Client: A tyrosine at the end of an exposed strand stands out on my target, a histone acetyltransferase from Marinobacterium. How does my minibinder sit around it?

The target sequence is: MNELTTDPKQFLAWLYRSIPLTTAMQIERLEYDGRSLELHVPLAPNVNDKGTGFGGSISALATLTGWCMTTLYLREQGLDCDVVIADAHQSYKSPIKEAFFARVRLPDQAACDHLLNRIGERDRGRLDLEIEVLCGEQVAFVMQGRYVAIKR

The starting binder sequence is: NDLDGVELFIFVVIEYDPDENTLNVDFRPSFDVDDDDEDTYDDLVFKYADEIAAAFAKVMLIADFYKQQVFFGNS

This is the structural model for those sequences.
Amino acid sequence: MNELTTDPKQFLAWLYRSIPLTTAMQIERLEYDGRSLELHVPLAPNVNDKGTGFGGSISALATLTGWCMTTLYLREQGLDCDVVIADAHQSYKSPIKEAFFARVRLPDQAACDHLLNRIGERDRGRLDLEIEVLCGEQVAFVMQGRYVAIKR
Amino acid sequence: NDLDGVELFIFVVIEYDPDENTLNVDFRPSFDVDDDDEDTYDDLVFKYADEIAAAFAKVMLIADFYKQQVFFGNS
């Protein structure tokens, strides 16, 4: 289908069809307001053998959240792009012992405008995002990710 | 074209910061090219996207192993 939905419910359904492995995370809630995104998951499917959040799931949820934010932003601009992560810097700050969520906000307007200008000129651009993973009010993990988008 | 035969290198640094009690992971794909132009790098990222994703998945597993040692093994 050629639909470029930005509706949270339709986007989550599309995500599960497009990347079926994401269903294993059991995303309970996707919150999106056009400039920020949160993905909420329970602990149980994302647990390691010690009963805390599995680092692979924490990192994957953060990576996915940035990927979804980039995809949604470009869709708001009428753009259908392939998006991949290139660089990542990650900090694991504390163990996660209950349900958790990843959140991201778009960077300043200059960075967003640069992305759109590069796509307009070169069919591709970059967006650098900072993603946090929280358990309650505690930031347990932070990632700086560079996402590269190429126009389909 | 110039991109044929370019080799992918992935630099990974995993470092524990005892002052902050934080495990840091840097993941940086790099390519054996003379020109470090951003457009060339981004084209190569798309060309090697599957290999980069596979390497990142391995790093996630390795990082969890060290995370457990840092937060549970010595406390």
């Amino acid at each position: 289908m050629n639909e470029l939905t930005t509706d949270p419910k339709q986007f989550l359904a599309w995500l599960y069809r497009s990347i079926p492995l994401t269903t294993a995370m059991q995303i309970e809630r996707l919150e999106y307001d056009g400039r920020s995104l949160e993905l909420h998951v329970p602990l149980a499917p994302n647990v390691n053998d010690k009963g805390t959040g599995f680092g692979g799931s924490i990192s994957a949820l953060a990576t996915l959240t940035g990927w979804c934010m980039t995809t949604l932003y470009l869709r708001e601009q009428g753009l259908d792009c392939d998006v991949v992560i290139a660089d990542a810097h990650q900090s694991y700050k504390s163990p996660i012992k209950e349900a958790f969520f990843a959140r991201v906000r778009l960077p300043d307007q200059a960075a967003c405008d640069h992305l759109l200008n590069r796509i307009g000129e070169r069919d591709r651009g970059r967006l650098d995002l900072e993603i946090e993973v929280l358990c309650g009010e505690q930031v347990a993990f932070v990632m700086q990710g560079r996402y590269v988008a190429i126009k389909r | 074209n110039d991109l044929d035969g370019v080799e992918l290198f992935i630099f990974v640094v995993i470092e524990y910061d005892p002052d902050e009690n934080t495990l840091n992971v840097d993941f940086r794909p790099s390519f054996d090219v003379d020109d470090d132009d951003e457009d060339t790098y981004d084209d190569l990222v798309f060309k090697y996207a599957d290999e980069i994703a596979a390497a990142f998945a391995k790093v996630m597993l390795i990082a969890d192993f060290y995370k457990q040692q840092v937060f549970f093994g010595n406390s």

Consultant: That is target Y92, where the binder's second strand and its helix meet. The strand pairs with the backbone of target A88, Q90 and Y92. The helix runs from target arginines R118, R122, R124 and R126 to the loop around target F54. All the structures and binding effects discussed here are computed predictions, not laboratory measurements.

Client: Binder D64, in the helix, rests against target F54 and G55 and hydrogen-bonds to the G55 backbone. Does D64E raise, lower or preserve binding?

Consultant: It raises predicted binding, so this candidate becomes the baseline. Glutamate keeps the F54 contact and the G55 bond, and adds a hydrogen bond to target N48. The extra reach probably outweighs coming close to the like charge of target D49.

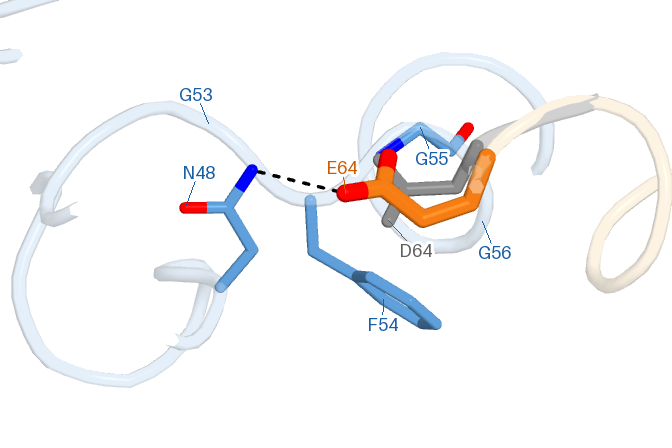
D64E beside target N48, F54 and G55, with the old side chain gray, the new one orange and target residues blue. In every panel, a dashed line is a polar contact in that particular model; the text goes by what most predictions agree on, which may be fewer bonds.

Client: Binder V25, in the strand, pairs with the backbone of target Q90 and leans on Y92. What is the binding consequence of V25Q?

Consultant: Reduced binding is predicted, so valine stays. Glutamine keeps the pairing and adds a hydrogen bond to target Q90, but loses Y92. A polar side chain may be a poor trade for a branched, nonpolar one that favors strands.

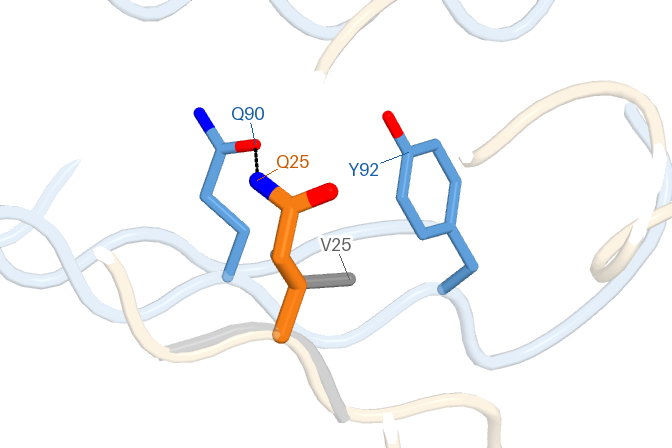
V25Q with target Q90 and Y92.

Client: Next door, binder N24 hydrogen-bonds to target S91. Does N24V bind better or worse than the baseline?

Consultant: Neither; predicted binding looks about equal, and N24 stays. Valine only grazes target H89, Q90 and S91, which suggests that the lost hydrogen bond contributes little.

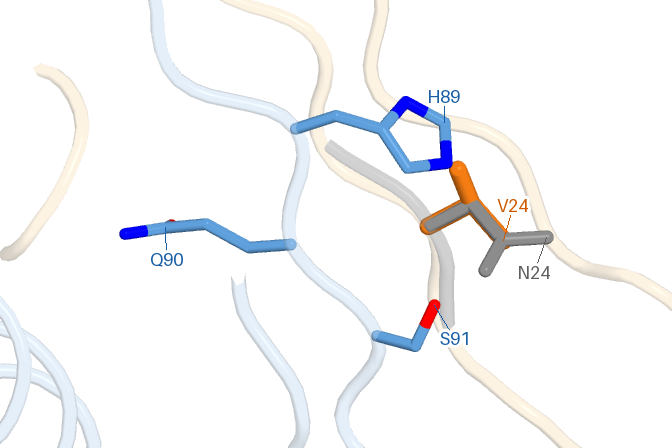
N24V near target H89, Q90 and S91.

Client: Binder F72, at the helix's far end, touches target K50, T52 and P95. Does F72W improve binding?

Consultant: No, it is modelled as roughly neutral and is not kept. Of those partners, tryptophan retains only target K50. The larger ring apparently finds no better fit against these loops.

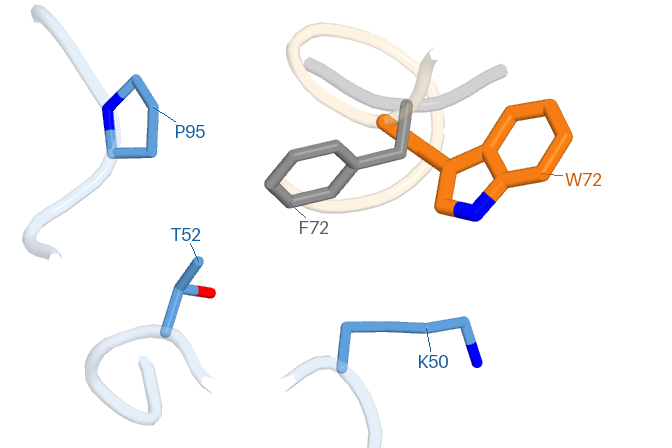
F72W with target K50, T52 and P95.

Client: Binder M60, midway along the helix, lies against target S59. Does M60A weaken the interaction?

Consultant: No, the predicted interaction tightens, and M60A joins D64E in the baseline. Alanine just brushes target G55, G56 and S59. Binder E64 now rests on target G55, and binder V25 gains a backbone hydrogen bond to target H89, although binder V25 and K67 lose their contacts with target Y92 and G55, respectively. Removing a long nonpolar chain from this partly polar spot may let the binder settle more comfortably.

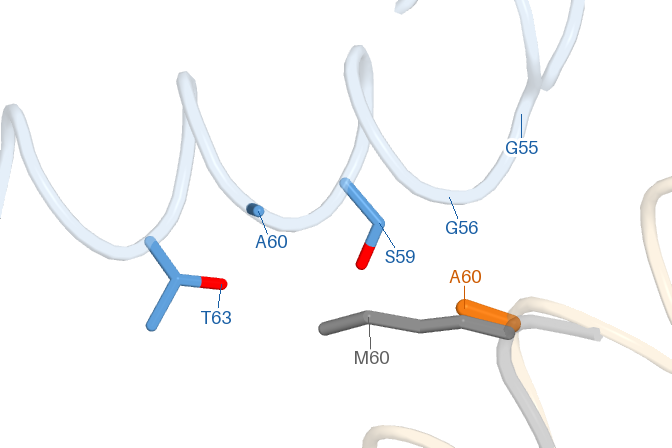
M60A facing target G55, G56 and S59.

Client: Binder F46, in the helix, covers target D82, V84, V148, A149 and I150. What does F46M do to the strength of the complex?

Consultant: Nothing notable is predicted, so F46 remains. Methionine holds target D82, V84 and I150, while binder V45 picks up target V148 and binder A49 picks up target V84. Those neighbors may compensate for the missing ring.

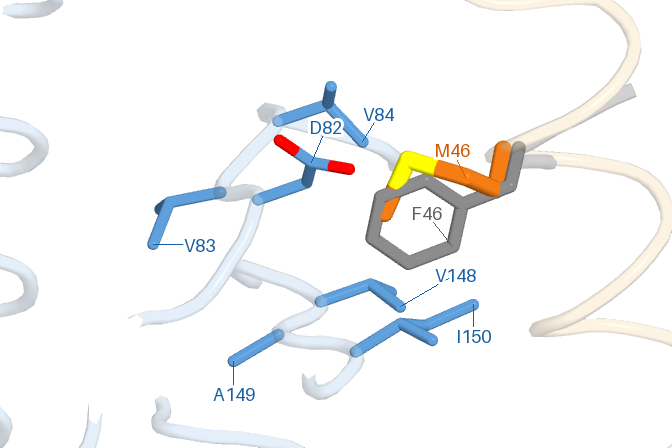
F46M over target D82, V84, V148 and I150.

Client: Binder E64 touches target F54 and G55 and hydrogen-bonds to N48 and the G55 backbone. Does going back with E64D raise, lower or preserve binding?

Consultant: It lowers computed binding, so E64 stays. Aspartate keeps the target F54 and G55 interactions but loses N48, and binder Q68 loses its hydrogen bond to target D49. With the charge unchanged, side-chain length is again the likely explanation.

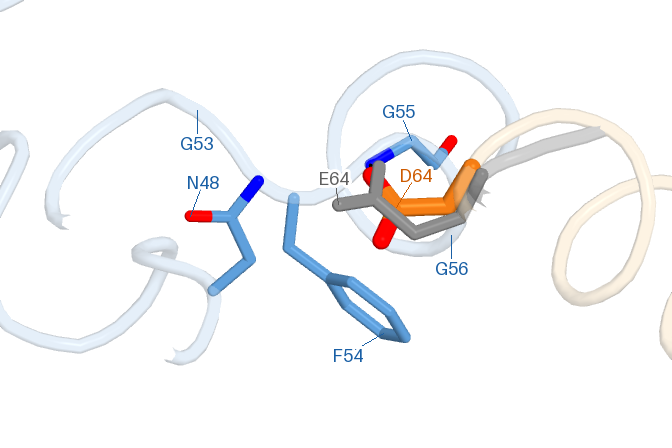
E64D beside target N48, F54 and G55.

Client: Binder K67, a helical turn further on, bonds to the backbone of target G53 and lies against Y92. How would you summarise K67A?

Consultant: Binding is essentially unaltered in the prediction, and the baseline keeps lysine. Alanine still touches target Y92, and binder V25 regains contact with that ring. The hydrogen bond to target G53 appears dispensable.

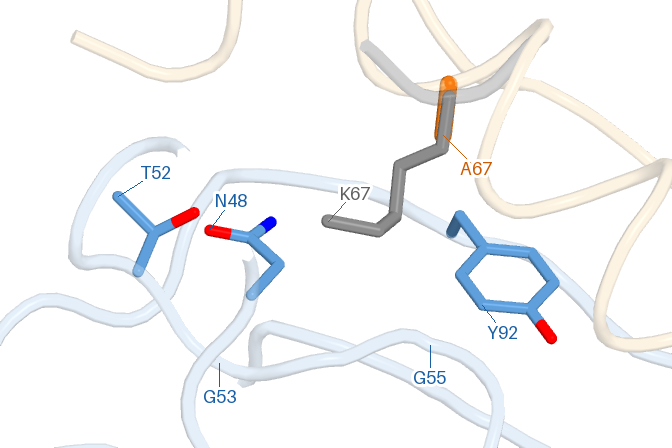
K67A with target G53, G55 and Y92.

Client: Binder A60 makes only faint contact with target G55, G56 and S59. Is A60R better or worse than the baseline?

Consultant: Neither; expected binding is about the same, so alanine remains. Arginine lies along target G56, S59 and the target's own A60, and hydrogen-bonds to target S59 and T63, while binder F56 loses T63. Size alone therefore cannot explain methionine's poorer showing. Arginine may pay for its bulk with polar bonds that methionine does not make.

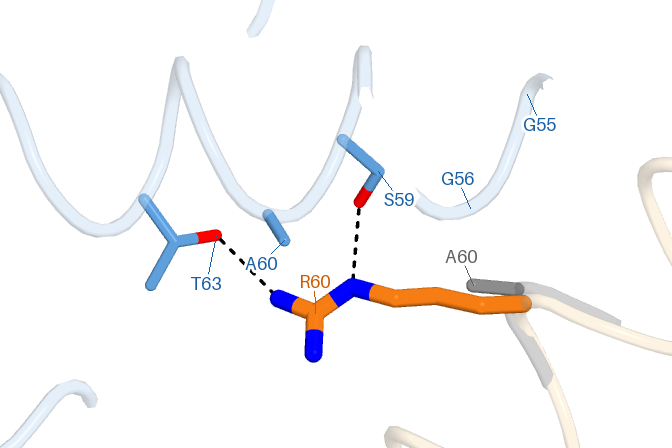
Binder A60R facing target G56, S59, A60 and T63.

Client: Back to binder F46, on the patch from target D82 and V84 across to V148, A149 and I150. Does F46Y improve binding?

Consultant: No, the prediction is roughly neutral, and the candidate is set aside. Tyrosine hydrogen-bonds to target D82 and touches D82 and I150, but gives up the rest of the patch. The polar gain plausibly offsets lost nonpolar contact.

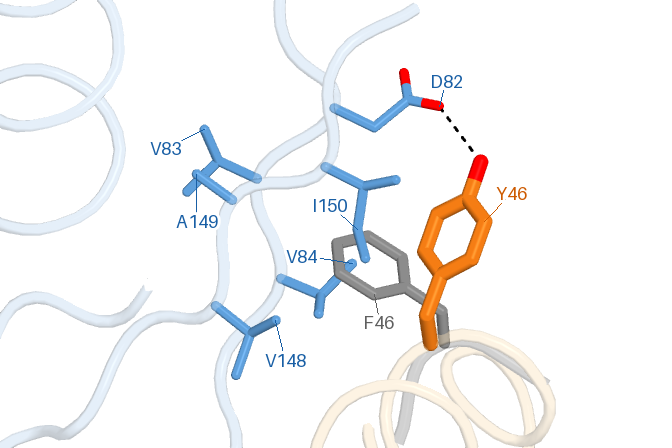
F46Y over target D82, V84 and I150.

Client: Binder D26, in the strand, scarcely reaches target A88 and H89. Does D26E weaken the interaction?

Consultant: No, the modelled interaction is essentially unaffected, and D26 stays. Glutamate makes the same marginal contacts, so its added length seems to find no partner.

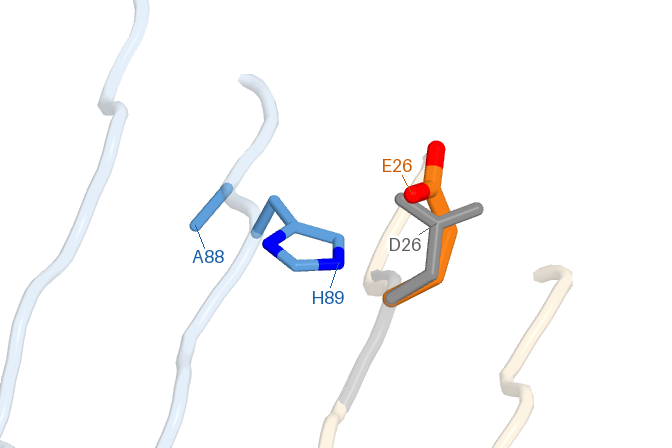
D26E near target A88 and H89.

Client: Binder F46 still spans target D82, V84, V148, A149 and I150. What does F46L do to the complex's strength?

Consultant: Nothing notable, by prediction, so phenylalanine is retained. Leucine touches target R124, V148 and I150, and binder V45 also reaches target V148. This largely nonpolar patch seems to accept several sizeable hydrophobic shapes.

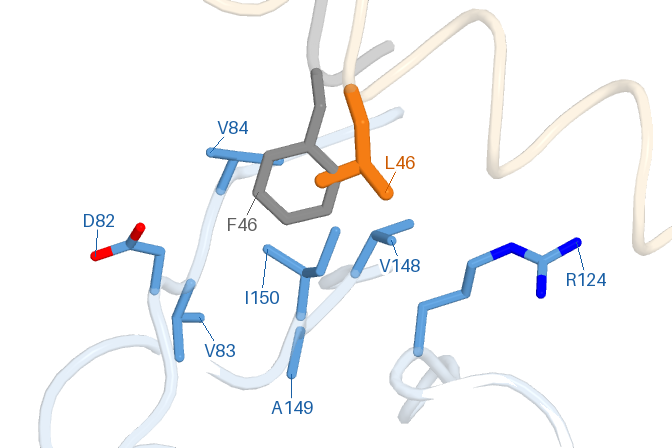
F46L with target R124, V148 and I150.

Client: Binder D43, early in the helix, forms a salt bridge with target R124. What is the consequence of D43W?

Consultant: Predicted binding is about unchanged, and the replacement is not adopted. Tryptophan lies against target R124, and binder D39 gains a backbone hydrogen bond to that arginine. Aromatic rings can associate well with arginine, which may make up for the lost charge pair.

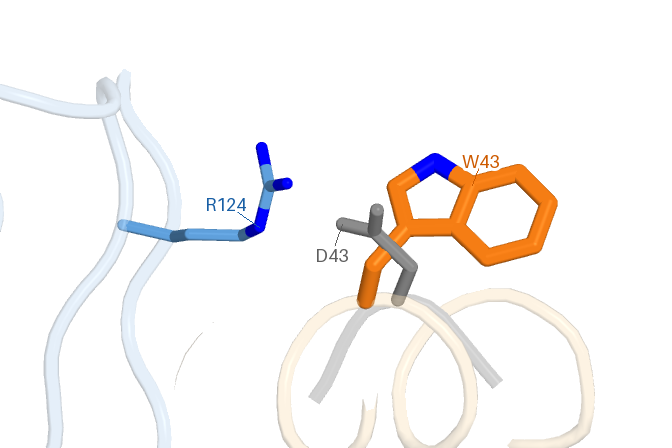
D43W beside target R124.

Client: Binder N24 still has its hydrogen bond to target S91. Does N24Q leave binding better or worse?

Consultant: Neither; the two come out about equal in the prediction, so asparagine stays. Glutamine bonds to both target H89 and S91 and rests against S91. The extra bond may be worth little because water competes for the same groups.

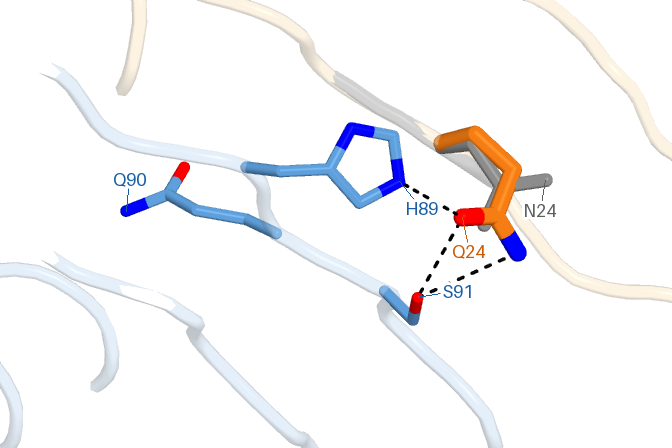
N24Q with target H89, Q90 and S91.

Client: Binder E64 bridges target N48 and the G55 backbone while touching F54. Does E64P improve binding?

Consultant: No, it makes predicted binding far worse, and glutamate is kept. Proline touches target G55 and Y92 but makes neither hydrogen bond, and the link from binder Q68 to target D49 disappears. Proline also lacks the backbone hydrogen that a helix needs, so distortion probably compounds those losses.

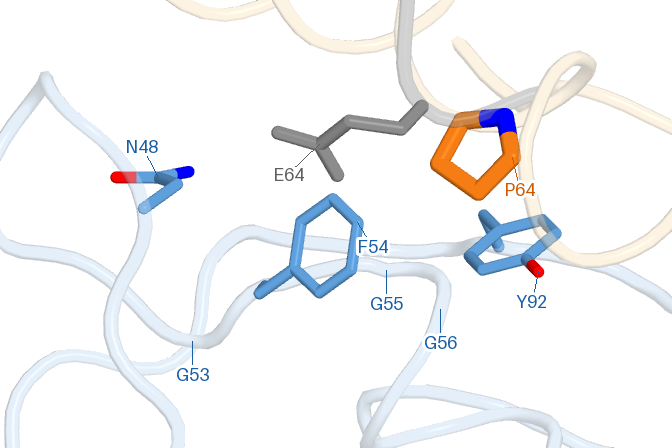
E64P among target N48, F54, G55 and Y92.

Client: Binder V45, in the helix, sits on target A86. Does V45I weaken the interaction?

Consultant: No, the computed interaction is essentially unaffected, and valine remains. Isoleucine touches the same alanine, so its extra carbon apparently adds no useful contact.

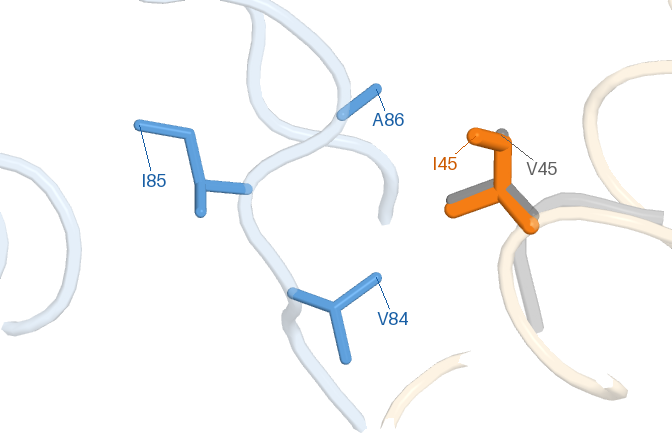
V45I near target V84, I85 and A86.

Client: How does binding respond to N24L, which removes the binder amide that bonds to target S91?

Consultant: It is expected to stay about the same, and the baseline is unchanged. Leucine rests on target S91, while binder V25 trades its bond to target H89 for contact with Y92. As with valine and glutamine here, backbone pairing probably matters more than this side chain.

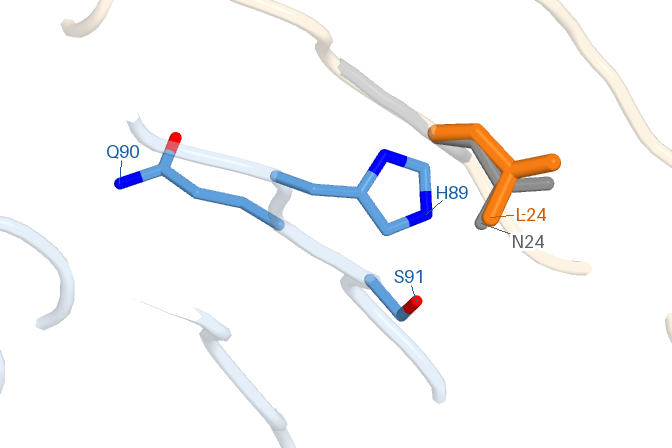
N24L beside target H89, Q90 and S91.

Client: With binder V45 resting on target A86, what does the larger V45Y do to the complex?

Consultant: Nothing notable for its predicted strength, so it is not carried forward. Tyrosine keeps target A86 and extends to V148. The contacts do not explain why the wider coverage brings no gain.

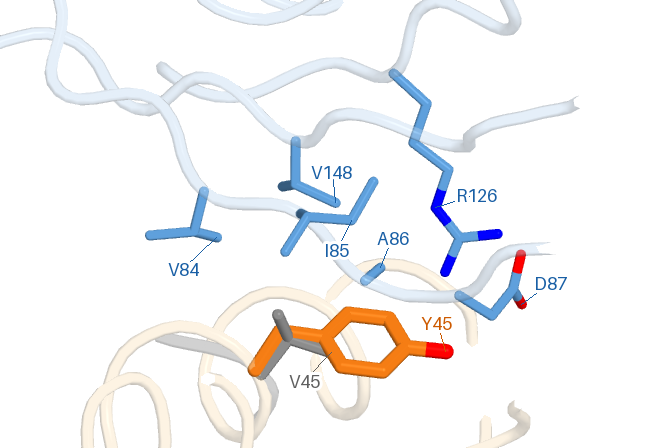
V45Y with target A86 and V148.

Client: Which design is best overall?

Consultant: The one carrying D64E and M60A, which is predicted to bind far better than the start and has a confidently modelled interface.

Its sequence is: NDLDGVELFIFVVIEYDPDENTLNVDFRPSFDVDDDDEDTYDDLVFKYADEIAAAFAKVALIAEFYKQQVFFGNS

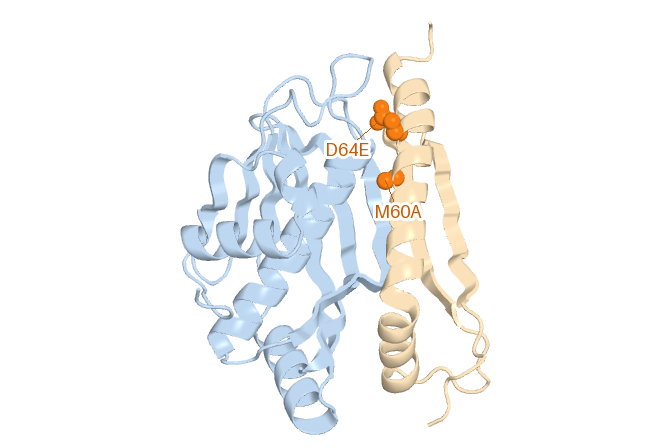
The whole final complex, with the target pale blue, the binder pale orange and the changed side chains E64 and A60 as orange spheres.

Client: What does this target want from a binder?

Consultant: The predictions favor glutamate at binder position 64, long enough to reach both target N48 and the G55 backbone. At binder position 60 they favor alanine over methionine, with hydrogen-bonding arginine doing about as well as alanine. In the strand that pairs with target A88, Q90 and Y92, they prefer valine to glutamine at binder position 25.

Binder position 46 accepts varied large, mostly nonpolar side chains near target I150, and binder positions 24, 26, 43, 45, 67 and 72 tolerate the replacements tried. The modelled interface also rests on binder L23, A63 and F71 around target Y92, binder F56 against target A88 and Q90, and binder E38, D39 and D42 facing the target's arginines, though no candidate tests those side chains.

The replacements to avoid in the binder are aspartate at 64, methionine at 60, glutamine at 25 and, above all, proline at 64. An added hydrogen bond or a larger side chain does not by itself improve predicted binding.